# Mutating a nanobody against L-rhamnose mutarotase

The surface of L-rhamnose mutarotase that this nanobody covered was a helical stretch of charged and hydrophobic side chains beside a proline-containing loop. All structures and binding effects here were computed rather than measured, and may not hold in reality.

Target sequence: MQRVAFRLRVKPERLDEYIALHAAVWPELLSDLTAAGYRNYSIFADGPDLFGYLECDDWDAAGAAMSSSDANRRWQVWMSEFLETPVDPAAGQPLNLLRQVFFLE

Starting nanobody: QLQLVETGGGLVKPGGSLRLSCVVSGFSVRDNLMAWVRQAPGKELEWVSDIVAKFGWTYYADSVKGRFTISTDNAKNTLYLQMSSLKPEDTAVYYCARLDLELGGEYDYWGQGTQVTVSS

The two are predicted to dock like this:
């Protein structure tokens, strides 16, 4: 079990649209995320600052599976229009991983 | 009026090279996800390569990786596919196309295609 957190920043003027699009994520992408082993995947927003959290059993294997997903590639290319720093889906993992400093079961 | 025109196909021997061009009018290749797809005789369409020129990202099908290079000349609004180490299995009609990301990656505009034949 691995707990992974990351951060992103949305262009402030595109924030409302970004949030609305995440209410209707493509079913193929949802299927690929689930098949990759991601669980309890949430994205939180504090204004344009975004914080992602997910759980998986093998972060490297899940990342490799997602880098092969056509749906993920197309979605990440699209979402990169909204982000201040575009994210290349072939890179496999979010650039801004956060260090876990506390955990309570 | 949106138009995509492919050129550069032809007959080539195995191991040879070709460069395909796609001249685009009506929209910017820099600002859109552009693709090459191909259809061999009697087979379904096969994705070959994508480019996101504004970010500098390129993607390839495993069957062509290391042999084909996708690129753009944004000033000429032109998409290219440099093909090398060609094999008989690469024989197909090659199309340039635009992906509509808001519709889940369906191709919304196509060229007429250019024939590539790899034969002894």
């Amino acid at each position: 079990m691995q707990r992974v957190a990351f951060r992103l920043r949305v262009k402030p003027e595109r924030l409302d649209e970004y949030i609305a699009l995440h209410a209707a994520v493509w079913p193929e992408l949802l299927s690929d995320l689930t098949a990759a082993g991601y669980r309890n995947y949430s994205i939180f927003a504090d204004g344009p600052d975004l914080f992602g959290y997910l759980e998986c059993d093998d972060w490297d294997a899940a990342g490799a599976a997602m880098s092969s997903s056509d749906a993920n590639r197309r979605w990440q290319v699209w979402m990169s229009e909204f982000l201040e720093t575009p994210v290349d889906p072939a890179a496999g993992q979010p650039l801004n991983l956060l260090r876990q400093v506390f955990f309570l079961e | 009026q949106l138009q995509l025109v492919e050129t550069g196909g032809g007959l080539v021997k195995p191991g040879g090279s070709l460069r395909l061009s796609c001249v685009v009018s009506g929209f910017s290749v820099r600002d859109n996800l552009m693709a090459w797809v191909r259809q061999a005789p009697g087979k379904e369409l096969e994705w070959v390569s994508d480019i996101v020129a504004k970010f500098g990202w390129t993607y390839y099908a495993d069957s062509v990786k290391g042999r084909f290079t996708i690129s753009t000349d944004n000033a000429k609004n032109t998409l290219y596919l440099q093909m090398s180490s060609l094999k008989p299995e690469d024989t197909a009609v090659y199309y340039c196309a635009r992906l509509d990301l808001e519709l889940g990656g369906e191709y919304d505009y196509w060229g007429q295609g250019t024939q590539v034949t790899v034969s002894s």

Numbering runs sequentially along each chain. Initially, the nanobody's CDR2 loop lay across the target's Arg73, Val77, Ser80, Glu81 and the loop from Pro86 to Ala90, while CDR3 met Arg74 and Trp78. Each candidate was built from and compared with the reference, the best design so far.

## Candidate 1: E102D

E102D left the nanobody a weaker predicted binder. Glu102 in CDR3 had rested against the target's Trp78. Aspartate keeps the charge but is a carbon shorter, so reach may have mattered, though the variant could not be placed reliably.

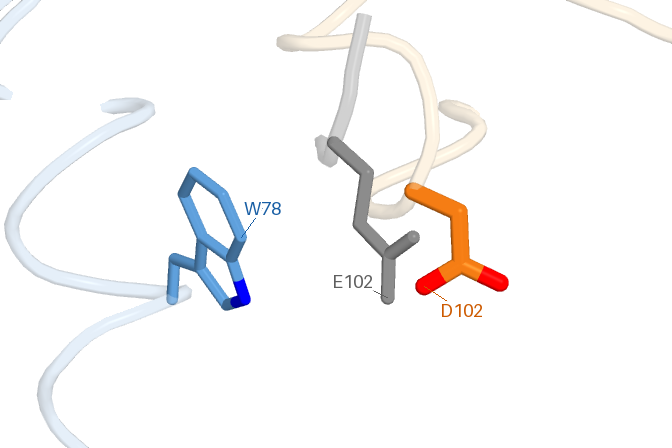
E102D beside target Trp78, with the old side chain gray, the new one orange and target residues blue. Dashes in these pictures mark polar contacts in a single prediction; the description keeps to bonds found in a majority of the models.

## Candidate 2: F55R

With F55R, predicted affinity went up. Phe55 in CDR2 had touched the target's Ser80 and Pro86; arginine kept only Pro86, but its charge probably suited nearby Glu81. The target's Arg74 gained a salt bridge to binder Asp50 and switched its backbone hydrogen bond from binder Gly104 to Gly105. This became the reference.

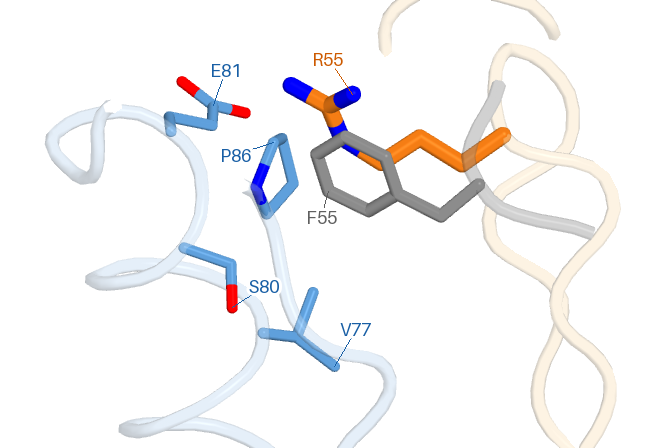
F55R with target Ser80, Glu81 and Pro86.

## Candidate 3: R55S

The R55S variant's modelled grip was far looser than before. No dependable pose emerged, but serine was plausibly too short to reach the target's Pro86 as arginine had.

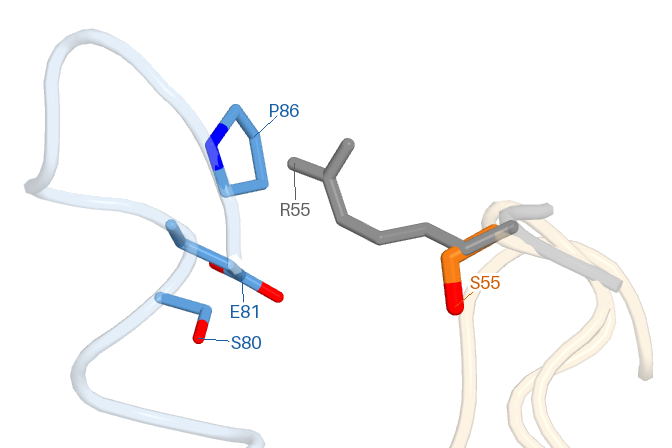
R55S overlaid on the reference pose, near target Ser80, Glu81 and Pro86.

## Candidate 4: L33M

The computed verdict on L33M was an improved binder. Leu33 in CDR1 had only grazed the target's Arg74, whereas methionine settled against Val77, perhaps because its unbranched chain could extend further. The mutation was kept.

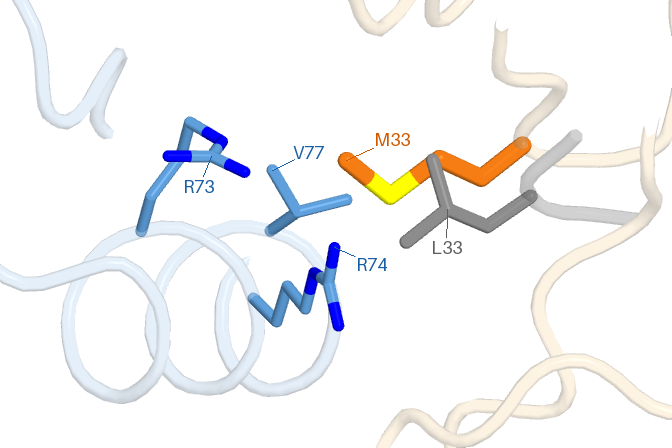
L33M with target Arg73, Arg74 and Val77.

## Candidate 5: E102P

E102P made the nanobody a far weaker predicted binder. It adopted a different pose, with position 102 leaving the target's Trp78 for the target's Leu33, Tyr38 and Tyr41. Proline restricts the backbone and may have disrupted the shape of CDR3.

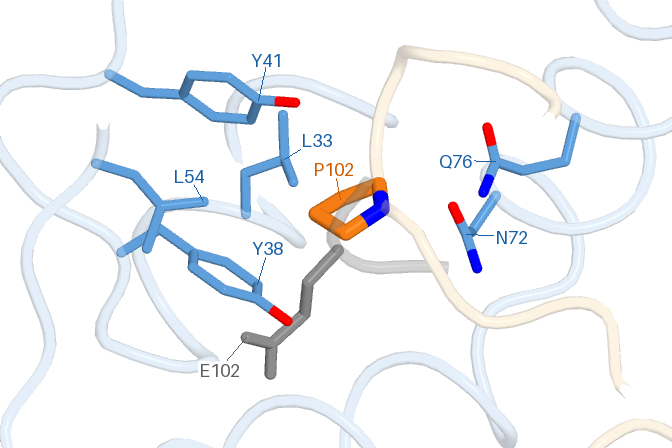
E102P near target Leu33, Tyr38 and Tyr41, with the old binder overlaid on the new pose.

## Candidate 6: Y59R and L99W

Predicted affinity went down with Y59R and L99W together. Replacing Tyr59 removed its contacts with the target's Val77 and loop, and set a positive charge beside Arg73. Trp99 kept leucine's contact with target Arg74 and added Trp26 and Trp78, but binder Leu101 and Glu102 lost their packing against Trp78. Either mutation could have been responsible.

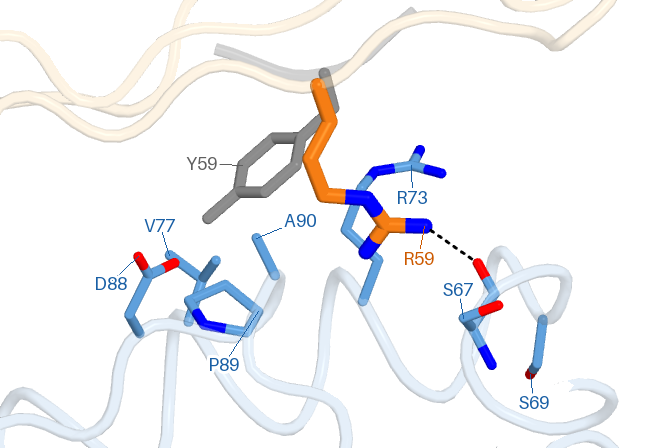
Y59R with target Arg73, Val77, Asp88 and Pro89.

## Candidate 7: E102Y and Y107G

With E102Y and Y107G, the predicted grip was much looser, and no pose could be trusted. Glu102 had touched the target's Trp78, and Tyr107 had hydrogen-bonded to its Arg74. Added bulk at one site or a missing side chain at the other might explain the drop.

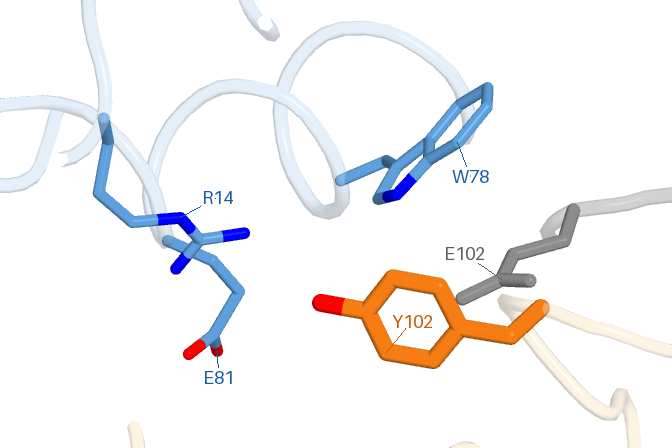
E102Y overlaid on the reference pose, near target Arg14, Trp78 and Glu81.

## Candidate 8: L99V and L101M

For L99V with L101M, the modelled verdict was better binding. Val99 still touched the target's Arg74, which binder Tyr107 now leaned on too. Met101 retained leucine's contacts with target Arg74 and Trp78, adding packing and a backbone hydrogen bond to Trp26. The wider coverage probably helped, though neither mutation was tested alone. Both were carried forward.

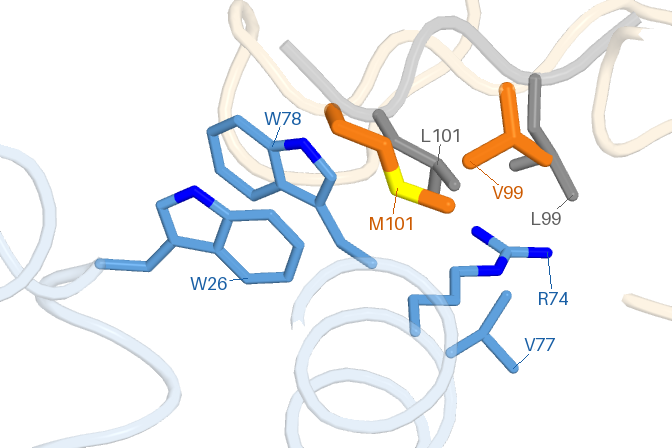
L99V and L101M with target Trp26, Arg74 and Trp78.

## Candidate 9: W57R

W57R left a far weaker predicted binder, with no reliable placement. Trp57 in CDR2 had spanned the target's Val77, Ser80 and Pro86 through Pro89. A flexible, charged chain was presumably a poor substitute for that broad ring system.

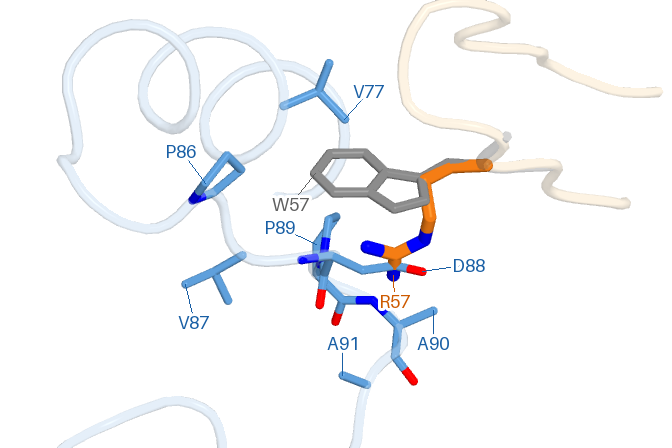
W57R overlaid on the reference pose, near target Val77 and Pro86 through Ala91.

## Candidate 10: D50Q

D50Q sent predicted affinity sharply down. Asp50 had formed salt bridges with the target's Arg73 and Arg74, which neutral glutamine cannot do. That likely explains why the nanobody moved, leaving Gln50 just brushing the target's Leu21 and Ala24.

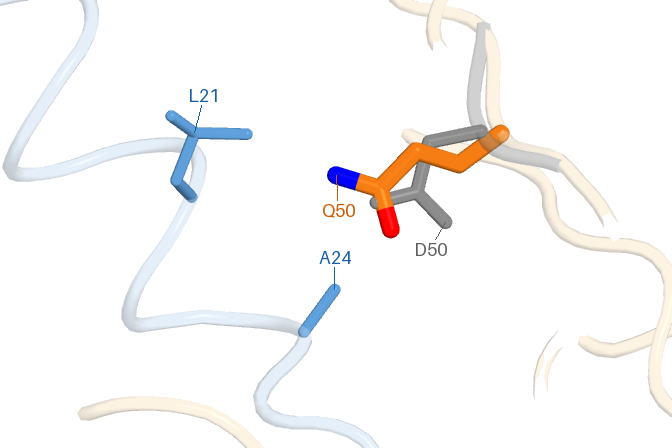
D50Q near target Leu21 and Ala24, with the old binder overlaid on the new pose.

## Candidate 11: G105E

G105E loosened the computed grip. Gly105's backbone hydrogen bond to target Arg74 gave way to glutamate contacts with Glu28 and Ala71, including a hydrogen bond to the latter's backbone. Bringing acids together may have been costly, as may binder Arg55's new proximity to target Lys11.

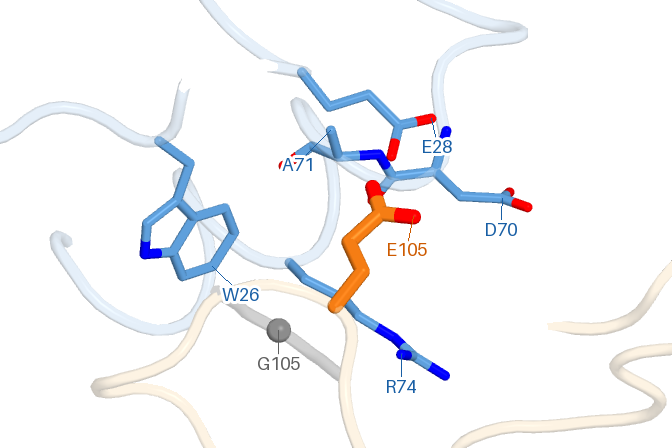
G105E with target Glu28, Ala71 and Arg74.

## Candidate 12: R55Y and M101L

The predicted verdict on R55Y with M101L was an impaired binder. Tyr55 still touched the target's Pro86 but lacked the salt bridge to Glu81 that Arg55 made in the reference. Leu101 kept target Arg74 and Trp78 but let go of Trp26. Either loss could have contributed.

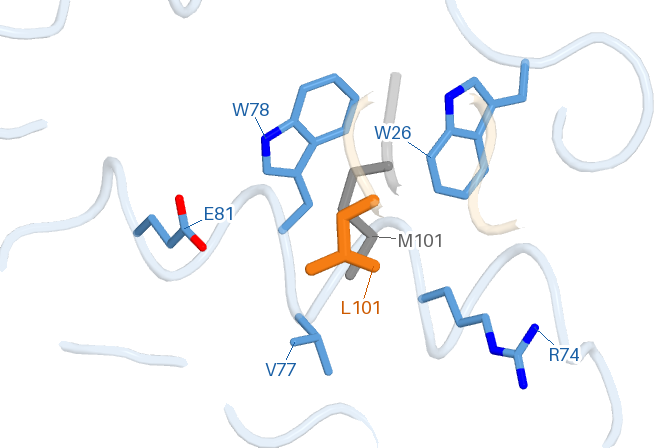
M101L with target Trp26, Arg74 and Trp78.

## Candidate 13: Y59N

Y59N made the nanobody a much weaker predicted binder. Asparagine retained the target's Arg73 and Ala90 but lost Val77, Pro89 and the hydrogen bond to Asp88. Binder Asp50 also lost its bridge to target Arg74 and sat near acidic Asp70, suggesting that the tyrosine had helped position its neighbors.

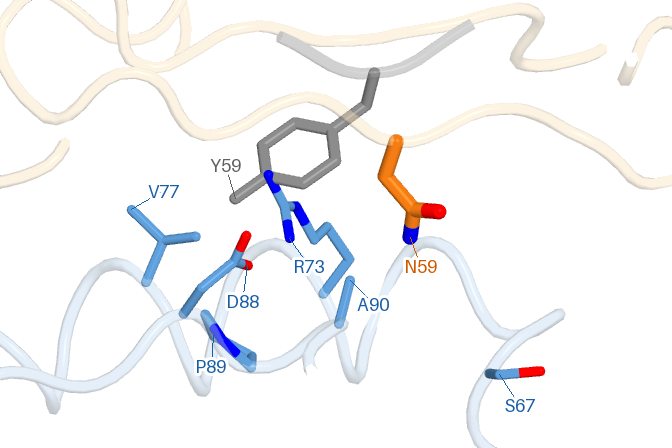
Y59N with target Arg73, Val77, Asp88 and Ala90.

## Candidate 14: M101E

Predicted affinity fell with M101E. Glutamate kept the target's Trp78 but gave up methionine's contacts with Trp26 and Arg74, and lay close to target Glu81. Lost packing and charge repulsion probably both counted.

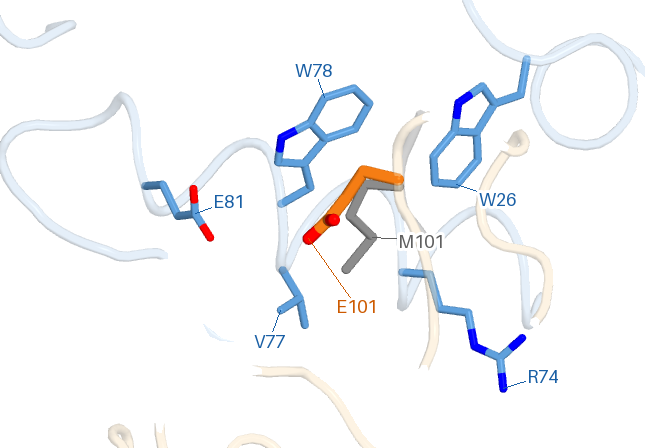
M101E with target Trp26, Trp78 and Glu81.

## Candidate 15: M33W

The M33W variant's expected grip was far looser. Tryptophan touched the target's Arg74 and Val77 as methionine did in the reference, but its bulk seemingly disturbed CDR2. Binder Asp50 lost its bridge to Arg74, while Val52 and Trp57 lost target Val77 and Pro89, respectively.

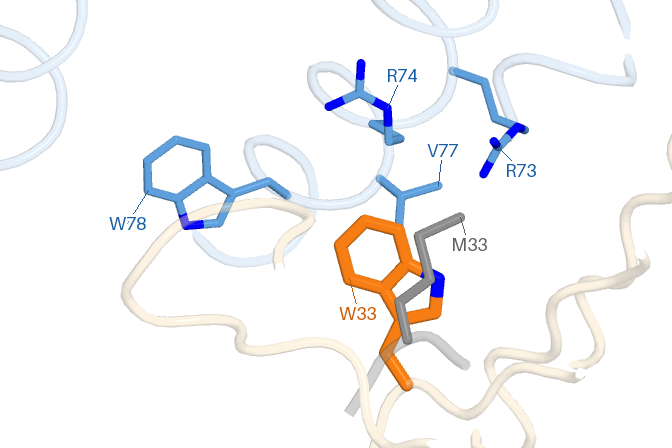
M33W with target Arg74, Val77 and Trp78.

## Candidate 16: G104I

For G104I, the computed verdict was severely impaired binding. Gly104 had skimmed the target's Trp26, whereas isoleucine pressed against Trp26, Glu28 and Ala71. Making room apparently shifted the interface: target Arg74 lost binder Met33 and its bridge to Asp50, and target Val87 lost binder Trp57.

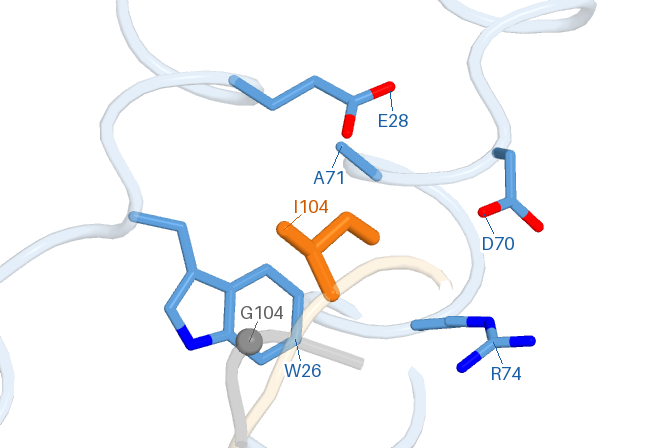
G104I with target Trp26, Glu28 and Ala71.

## Candidate 17: M101F

M101F left the nanobody a stronger predicted binder. Phenylalanine preserved methionine's contacts with the target's Trp26, Arg74 and Trp78, including the backbone hydrogen bond, and added Val77. Its ring likely filled this largely hydrophobic patch more completely. This became the reference.

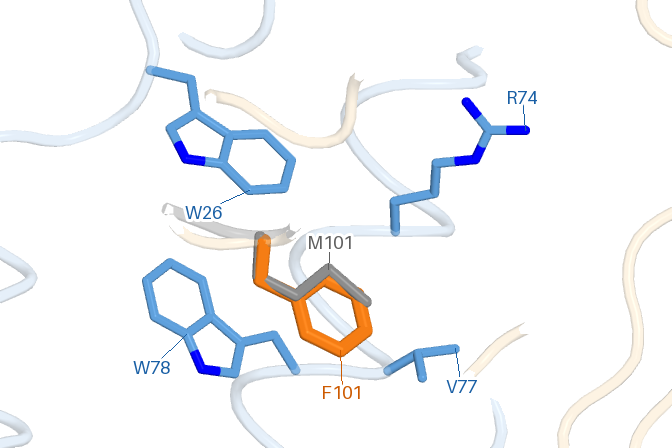
M101F with target Trp26, Arg74, Val77 and Trp78.

## Candidate 18: V99E

V99E lowered predicted affinity. Glutamate kept valine's contact with target Arg74 and added a salt bridge, and binder Glu106 moved away from the like-charged target Glu28. However, binder Asp50 lost its own bridge to Arg74, so the new acid may have displaced a better partner.

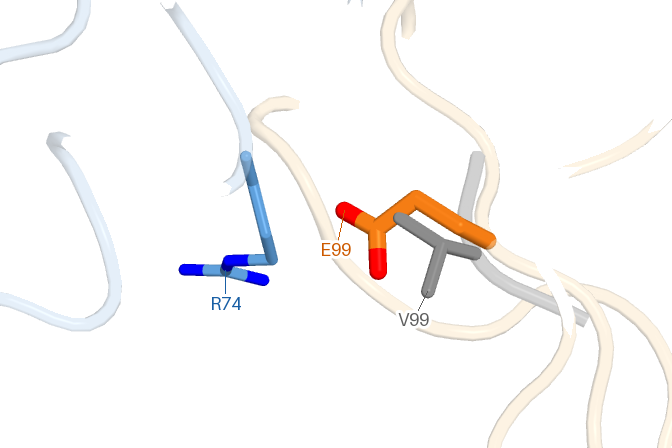
V99E beside target Arg74.

## The final design

Candidate 17 was the best overall, with far stronger predicted binding than the start. It carried L33M, F55R, L99V and L101F.

Final sequence: QLQLVETGGGLVKPGGSLRLSCVVSGFSVRDNMMAWVRQAPGKELEWVSDIVAKRGWTYYADSVKGRFTISTDNAKNTLYLQMSSLKPEDTAVYYCARVDFELGGEYDYWGQGTQVTVSS

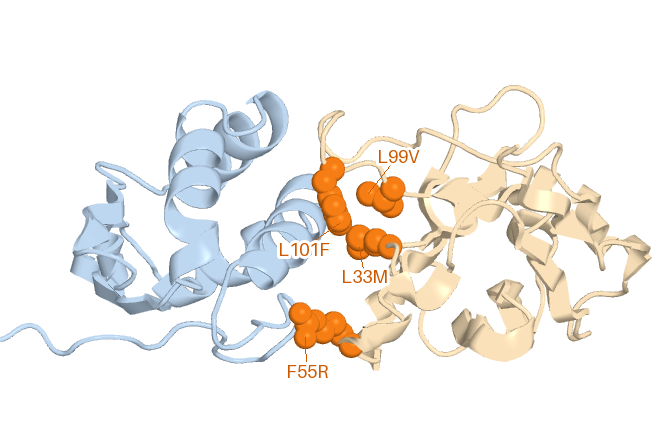
The final complex, with the target pale blue, the binder pale orange and side chains that differ from the start as orange spheres.

## What this target wants from a binder

The predictions favored a CDR2 built around an acid at position 50, paired with the target's Arg73 and Arg74, and large aromatics at 57 and 59, spanning its helix and loop. Arginine did best at 55, near target Glu81, and flexible methionine at 33 in CDR1, against Val77.

In CDR3, they favored phenylalanine at 101 against the target's Trp26 and Trp78, glutamate at 102 and glycines at 104 and 105. A small hydrophobic residue at 99 and tyrosine at 107 suited target Arg74, though that evidence came mostly from paired mutations.

They disfavored extra bulk at 33 or 104, proline at 102, serine at 55 and acids at 99, 101 or 105. New contacts did not compensate in any candidate that lost the salt bridge between binder Asp50 and target Arg74.